Minibinder mutations against a MADF domain-containing protein

The site on this target combines two demands that pull in different directions. Much of its surface is basic, with lysines, arginines and histidines that favor acidic partners. Set among them are greasy and aromatic side chains that favor being covered by other nonpolar groups. A binder has to place its charges beside the first kind without burying them uselessly against the second. The target is a MADF domain-containing protein, and the binder is a 72-residue, three-helix minibinder. The structures and outcomes below were all computed: each effect reflects how a structure prediction model rated the interface, and no experiment has confirmed any of them.

Target sequence: MSSKLFDTIEFLKSYEEHPCLWNKTIPDFHNRLKRDAAEEQLLPISGLANIKELHAKIRSIRGTYNQEVAKINKSMRTGSGTSDIYKPKLQWFSYADSFLRKNVDLNMQTESNLVS
Starting binder sequence: SDDEALQLLFQLDRAVDRGFDLNPDPDDPDVGMTIEEAKARIRRIFARLDREFPEHAAKIEALKRGILPGLQ

The predicted pose of the binder on its target:
Amino acid sequence: MSSKLFDTIEFLKSYEEHPCLWNKTIPDFHNRLKRDAAEEQLLPISGLANIKELHAKIRSIRGTYNQEVAKINKSMRTGSGTSDIYKPKLQWFSYADSFLRKNVDLNMQTESNLVS
Amino acid sequence: SDDEALQLLFQLDRAVDRGFDLNPDPDDPDVGMTIEEAKARIRRIFARLDREFPEHAAKIEALKRGILPGLQ
């Protein structure tokens, strides 16, 4: 039996491998069969009891992530230098930010802008 | 402004979770929003994004392609 605390970074590594669960710009995002299959694969890795708990955990992680991005954005508006920018203290923030930012920032470009 | 667009995208993210029949976020002040209310909110947010941020049309269309078919 496992009594270990939930490891958010380990969870995020697995979550990242299932873009249909987080990438709102791809068709797989609305594909219920692919989303259900991804959740069934992710659930045992998470150590959570059921799909409802998995959904709640994903929503909690993304909600917390979004709040941190909002703090960064607010500090950029009020600060004039890079030393004034809010820096999240969550150990998992930079990992989540490596793949989630493009879904919460219209200006984030992960592909080259080839339109002249 | 870009800050306004970011706030709309955060609102969209929360509404999408509810519109795809996910568990409520206990920290979300919109606890109790029905799935149909979430779908309506998503459509209103896209209408605002289209109107107010035409310079981001390509990204907005990409989000629509990933989200809107799932609301049917």

In the starting design, helix 1 of the binder supplied most of the interface. Its L6 lay against target V69 and N73, L9 against V104, D105 and L106, and V16 and F20 against F29. Binder D13 formed salt bridges with target K24 and R62, and D17 formed another with R62. Helix 3 added K59, whose side chain hydrogen-bonded to the target backbone at K102 and D105, and I67, which covered K24 and F29. Each mutant was compared with the parent, the best design so far, and replaced it only if it was predicted to be better.

1. The first mutant was F20I + D25E + P69R. In the parent, F20 on helix 1 lay against target F29 and H30, P69 on helix 3 also met H30, and loop residue D25 had no steady partner. The mutant was predicted to bind far more weakly, so the parent stayed. The model gave no reliable placement, leaving no new contacts to read. Losing the aromatic ring at 20 or adding positive charge near H30 may have hurt, but the three mutations were not separated.

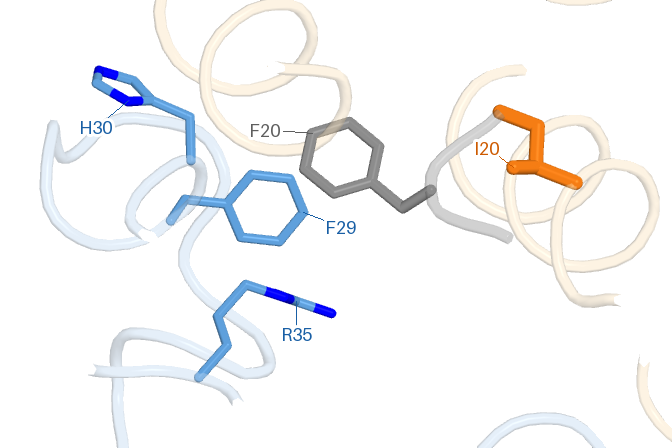
Close-up of F20I laid onto the parent's pose, with the old side chain gray, the new one orange, and target residues F29, H30 and R35 blue. Here and below, any dashes link polar atoms that lie close in one sampled model; only those that persist from model to model count as bonds in the text.

2. The next mutant carried F10M alone. F10, on helix 1, rested against target N66 and V104. Predicted binding was much weaker, and the parent was kept. The binder's position was again uncertain, so no replacement contacts could be described. The likely cost was the aromatic ring, which a flexible methionine does not replace.

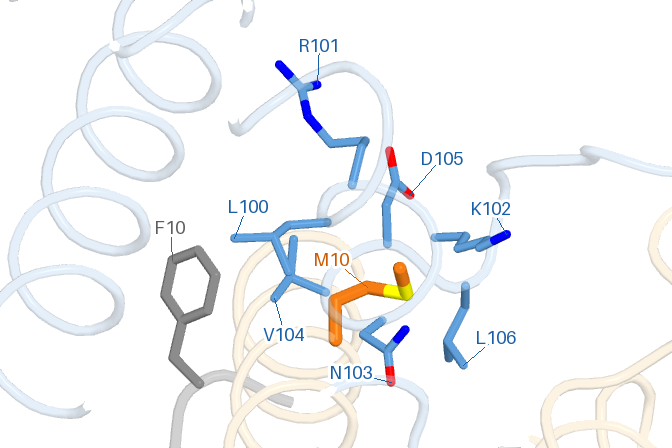
Close-up of F10M laid onto the parent's pose, near target residues K102, V104 and L106.

3. This mutant combined L6F + P24Y. L6 touched target V69 and N73 from helix 1, while P24, at the end of the same helix, had no steady contact. The modelled interaction got stronger, and both mutations were carried forward. F6 now met N73, V104 and D105, while Y24 still had no settled partner. Elsewhere, binder D13 also lay against K24 and F53 against L106. The larger aromatic side chain at 6 probably covered more of the surface, though the pair was not split.

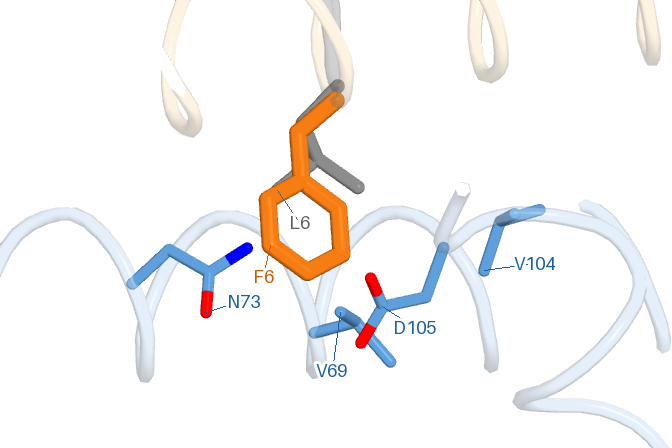
Close-up of L6F with target residues V69, N73, V104 and D105.

4. D17A + A62S came next. D17 on helix 1 held a salt bridge with target R62, and A62 on helix 3 sat against T25. The mutant was predicted to weaken binding severely, and the parent remained in place. Its pose was too uncertain to give contacts. Alanine cannot pair with an arginine, which may account for part of the loss, but A62S changed at the same time.

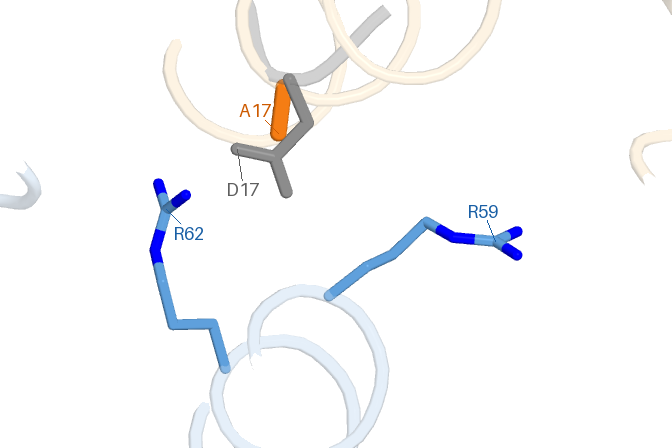
Close-up of D17A laid onto the parent's pose, with target residues R59 and R62.

5. The mutations here were V16A + D30E. V16, on helix 1, covered target K24 and F29, whereas loop residue D30 touched nothing steadily. The modelled interaction became much weaker, and neither mutation was kept. No trustworthy interface emerged. Alanine is smaller than valine and probably covered F29 less well, although the effect of D30E was not isolated.

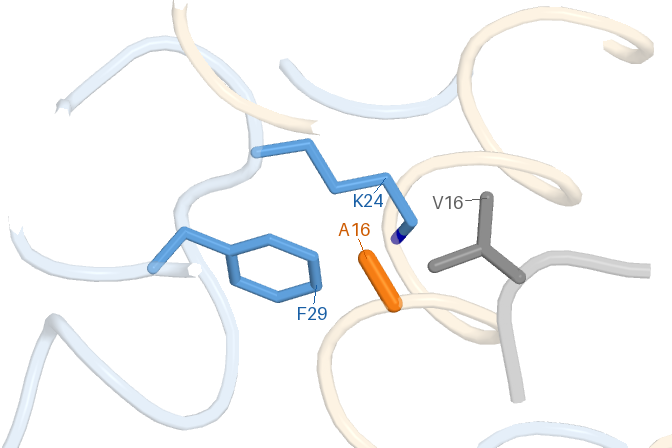
Close-up of V16A laid onto the parent's pose, with target residues K24 and F29.

6. This mutant joined V31I + R41E + A58E, in a loop, helix 2 and helix 3 respectively. None of the three old residues had a steady contact with the target. The mutant was predicted to bind more tightly, and all three mutations passed to the new parent. The new residues made no steady contacts either; the one gain was binder F20 reaching target R35. Direct contacts therefore do not explain the result. The added negative charge may suit a basic target from a distance, but that is only an inference.

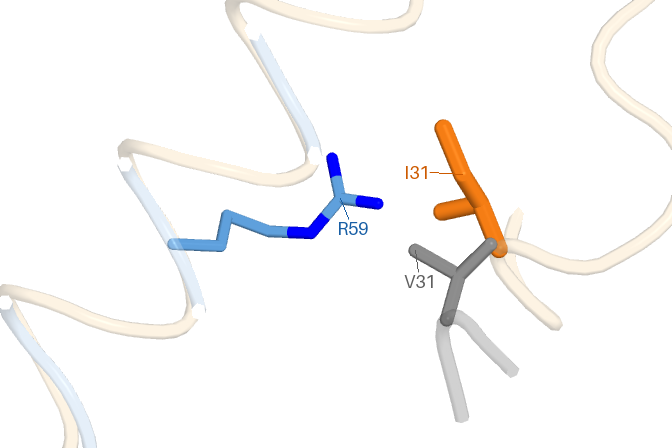
Close-up of V31I with target residue R59.

7. L9I + D13Y + H56F followed. L9 covered target V104, D105 and L106. D13 paired with K24 and R62 and hydrogen-bonded to N66. Loop residue H56 lay against L106 and N107, and its side chain hydrogen-bonded to the backbone of L106. Predicted binding was far weaker, and the parent was unchanged. The model could not place the mutant with confidence. Removing the negative charge at 13 from between two basic residues is a likely contributor, but the three effects cannot be separated.

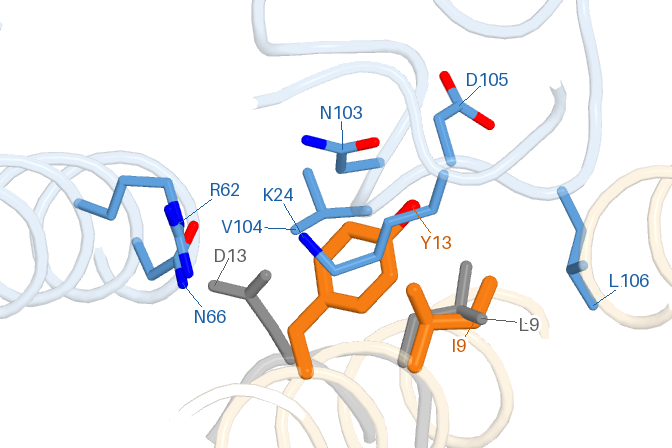
Close-up of L9I and D13Y laid onto the parent's pose, with target residues K24, R62, N66, V104 and L106.

8. The mutant F10Y + I60W + P69T changed two helices. F10 lay against target N66, I60 on helix 3 only grazed L106, and P69 met H30. It was predicted to weaken binding by a wide margin, and the parent stood. With the pose unsettled, no new contacts could be trusted. Nothing in the parent's contacts shows which of the three mutations was responsible.

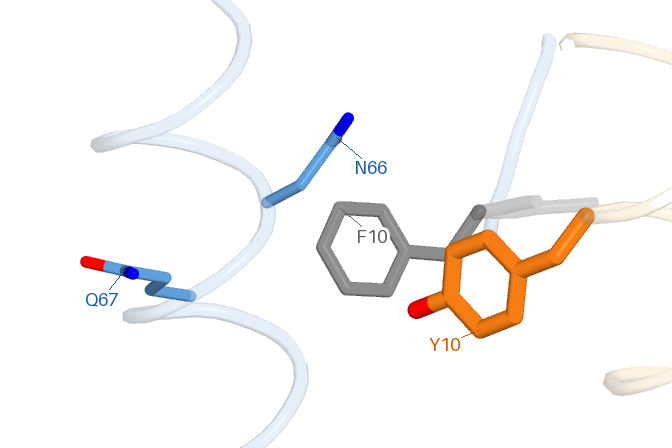
Close-up of F10Y with target residues N66 and Q67.

9. L49S was made alone. L49, on helix 2, had only a slight contact with target L106. Even so, the modelled interaction weakened greatly, and leucine was retained. The model offered no dependable pose. So slight a contact hardly explains so large a loss; the polar serine may instead have disturbed greasy packing within the binder itself.

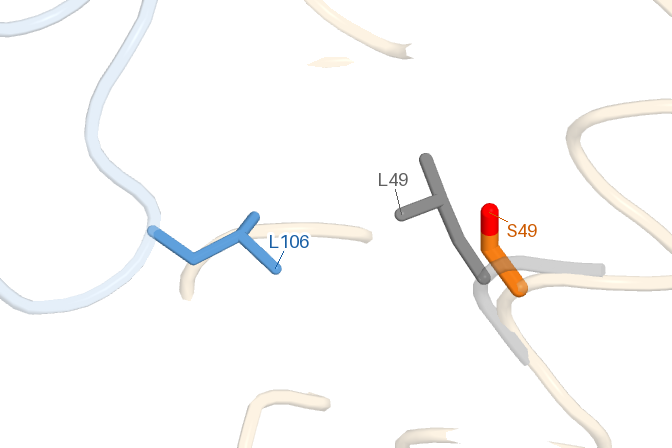
Close-up of L49S laid onto the parent's pose, with target residue L106.

10. D3G + D13L removed two acids from helix 1. D3 formed a salt bridge with target R77, while D13 paired with K24 and R62 and hydrogen-bonded to N66. The mutant was predicted to bind much more weakly, so both aspartates stayed. Its position against the target was not resolved. Neither glycine nor leucine can replace a negative charge beside basic residues, which probably explains the loss, though not how it divides between the two positions.

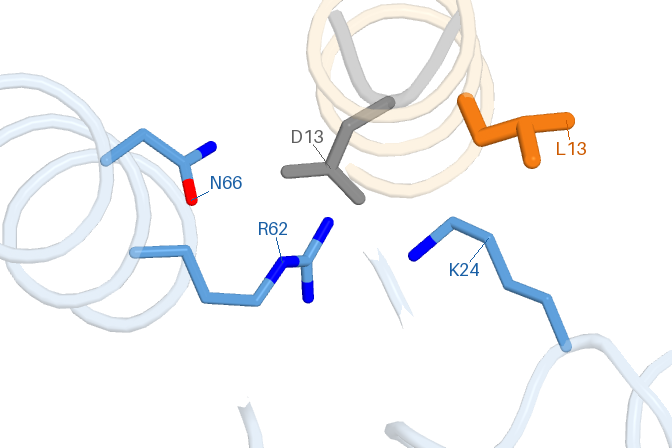
Close-up of D13L laid onto the parent's pose, with target residues K24, R62 and N66.

11. In D3E + G70N, one mutation kept its charge and the other added a side chain. D3 held its salt bridge with target R77, and G70, near the end of helix 3, just brushed H30. Predicted binding fell steeply, and the parent was retained. This time some contacts could be read: E3 had no steady partner, while N70 lay against H30. The longer glutamate apparently did not keep the R77 pairing, but the added contact at 70 leaves the size of the loss unexplained.

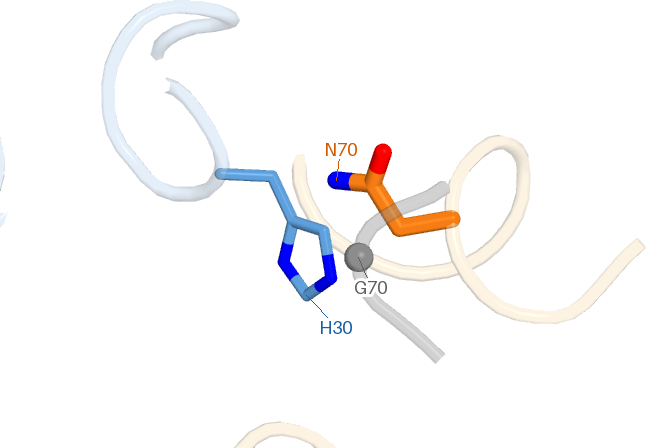
Close-up of G70N with target residue H30.

12. F10M + D30E brought together two mutations already seen in other settings. F10 rested against target N66, and D30 in the loop had no steady contact. This combination was predicted to strengthen binding, and both mutations entered the parent. M10 kept the contact with N66, and E30 still touched nothing steadily. F10M alone had looked much worse in the starting design, so its effect seems to depend on the surrounding sequence. The contacts do not show whether D30E or the earlier changes made the difference.

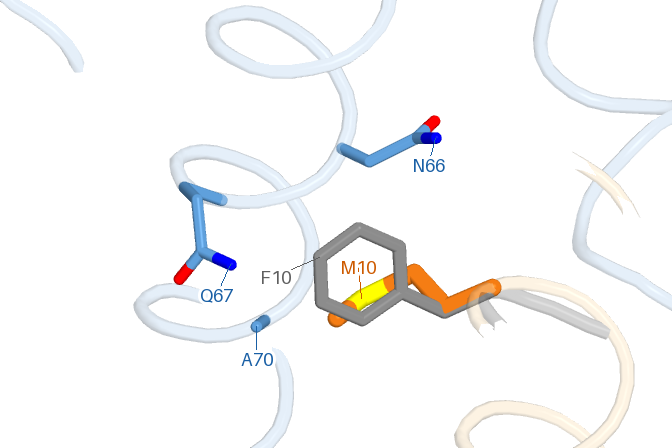
Close-up of F10M with target residues N66, Q67 and A70.

13. The single mutation F53E replaced an aromatic loop residue that lay against target L106. The mutant was predicted to weaken binding heavily, and phenylalanine was kept. No firm set of contacts replaced the old one. A charged glutamate is a poor partner for a greasy leucine, which is the probable reason.

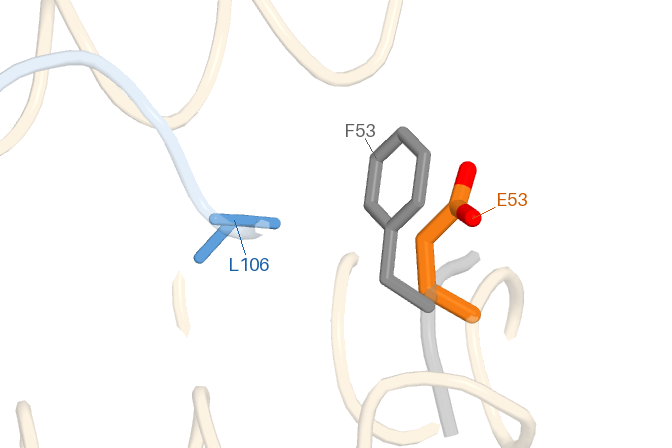
Close-up of F53E laid onto the parent's pose, with target residue L106.

14. M10T + G66Q altered helices 1 and 3. M10 lay against target N66, and G66 hydrogen-bonded to H30 through its own backbone. The modelled interaction was far weaker, and the parent did not change. The mutant's pose was too doubtful to interpret. Glutamine puts a sizeable side chain where glycine has none, so crowding near H30 is possible, but M10T may have contributed as well.

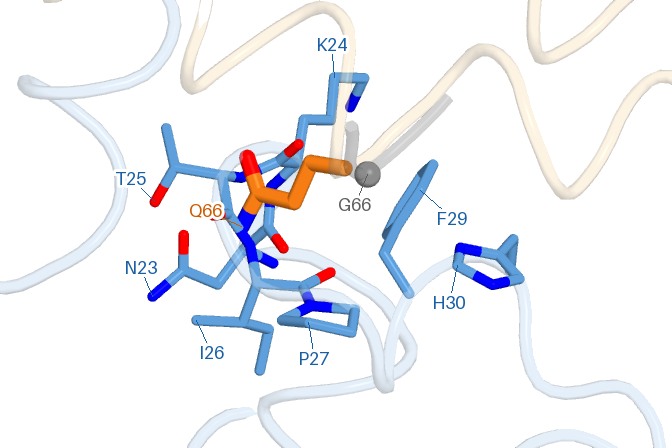
Close-up of G66Q laid onto the parent's pose, near target residues T25, F29 and H30.

15. N23S + I67S placed serine at two contact positions. N23, at the end of helix 1, touched target R32 only lightly, and I67 on helix 3 covered K24 and F29. Binding was predicted to be much weaker, and neither serine was carried forward. S23 kept the light touch on R32, but S67 only skimmed K24 and lost F29. The binder also lost the H56 contact with N107 and the G66 backbone hydrogen bond to H30, despite a new salt bridge between D17 and K24. The small, polar serine at 67 probably left F29 poorly covered.

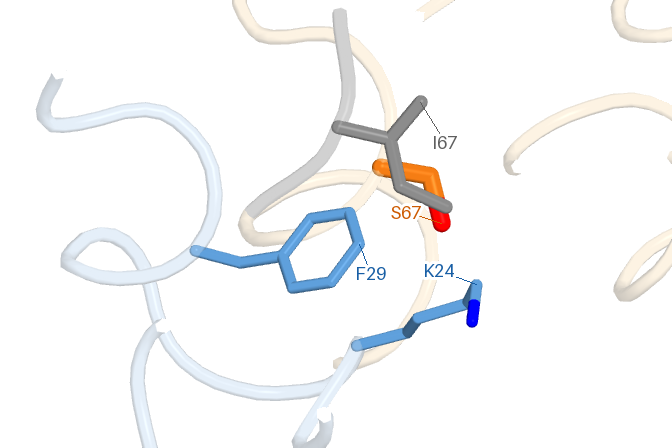
Close-up of I67S with target residues K24 and F29.

16. D2Y + F20Q + I31P was a triple mutant. D2 on helix 1 lightly touched target N107, F20 lay against F29, H30 and R35, and loop residue I31 grazed R59. The mutant was predicted to bind far less tightly, and the parent was kept. There was no reliable arrangement from which to read new contacts. Replacing an aromatic ring with a polar glutamine beside F29 is a likely cause, but the other two mutations prevent a firm assignment.

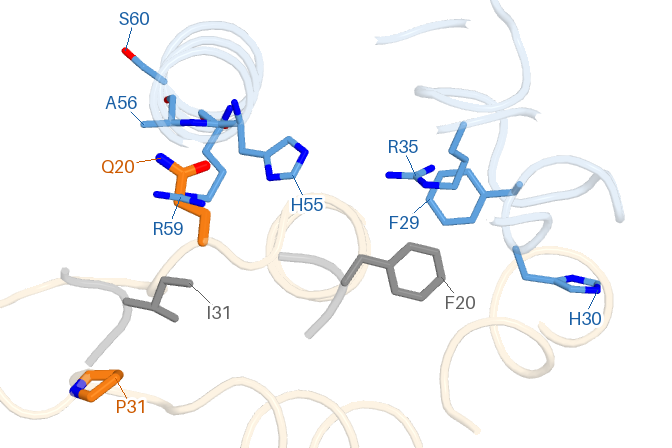
Close-up of F20Q and I31P laid onto the parent's pose, with target residues F29, H30, R35 and R59.

17. D17Y was a single mutation on helix 1. D17 lay against target R59 and formed a salt bridge with R62. Predicted binding was stronger, and tyrosine was carried forward. The salt bridge was gone, but the Y17 side chain hydrogen-bonded to the backbone of L21 and lay against F29, I58 and R62. Binder Y24 now met I51 and K52, and R18 met R59, while V16 lost K24 and H56 lost its hydrogen bond to the L106 backbone. The large aromatic side chain probably made up for the lost charge by covering more of the target.

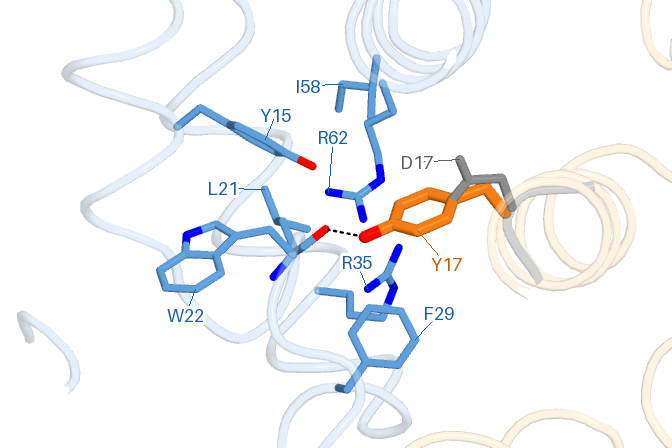
Close-up of D17Y with target residues L21, F29, I58 and R62.

The D17Y mutant was the best design of the series, and was predicted to bind far more tightly than the starting design. It carried L6F + F10M + D17Y + P24Y + D30E + V31I + R41E + A58E.

Final binder sequence: SDDEAFQLLMQLDRAVYRGFDLNYDPDDPEIGMTIEEAKAEIRRIFARLDREFPEHAEKIEALKRGILPGLQ

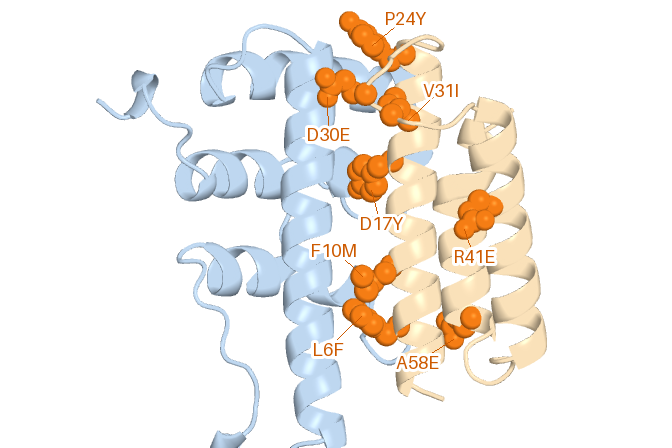
The whole final complex, with the target pale blue, the binder pale orange, and the side chains that differ from the start shown as orange spheres.

Taken together, the predictions favor a binder whose first helix is mostly greasy or aromatic where it meets the target, with acids kept at a few chosen points. At 6, phenylalanine is favored over leucine, though it arrived with P24Y. At 20, phenylalanine should stay beside target F29 and H30, since isoleucine and glutamine both did badly, each in company. V16 and I67 also cover F29, and smaller or more polar replacements there came with large predicted losses, again in combinations.

Charge matters by position. D13 sits between target K24 and R62, and the mutants that lost its acid were predicted to be much weaker, though other mutations were always present. D3, facing R77, is also best left alone on the same cautious evidence. Position 17 shows that a salt bridge is not always the best use of a site: tyrosine alone was favored over aspartate there, while alanine, tested with A62S, was not. Acids away from the contacts, at 41 and 58, may help against this basic surface, but they were never separated from V31I.

The clearest warnings come from single mutations: the predictions disfavor glutamate at 53, against target L106, and serine at 49, even though L49 hardly meets the target. G66 is best kept as glycine near H30, with the reservation that its only replacement came with M10T. Position 10 calls for the most care, because methionine looked poor alone in the starting design yet was favored later alongside D30E. A mutation there is best judged again whenever the surrounding sequence changes.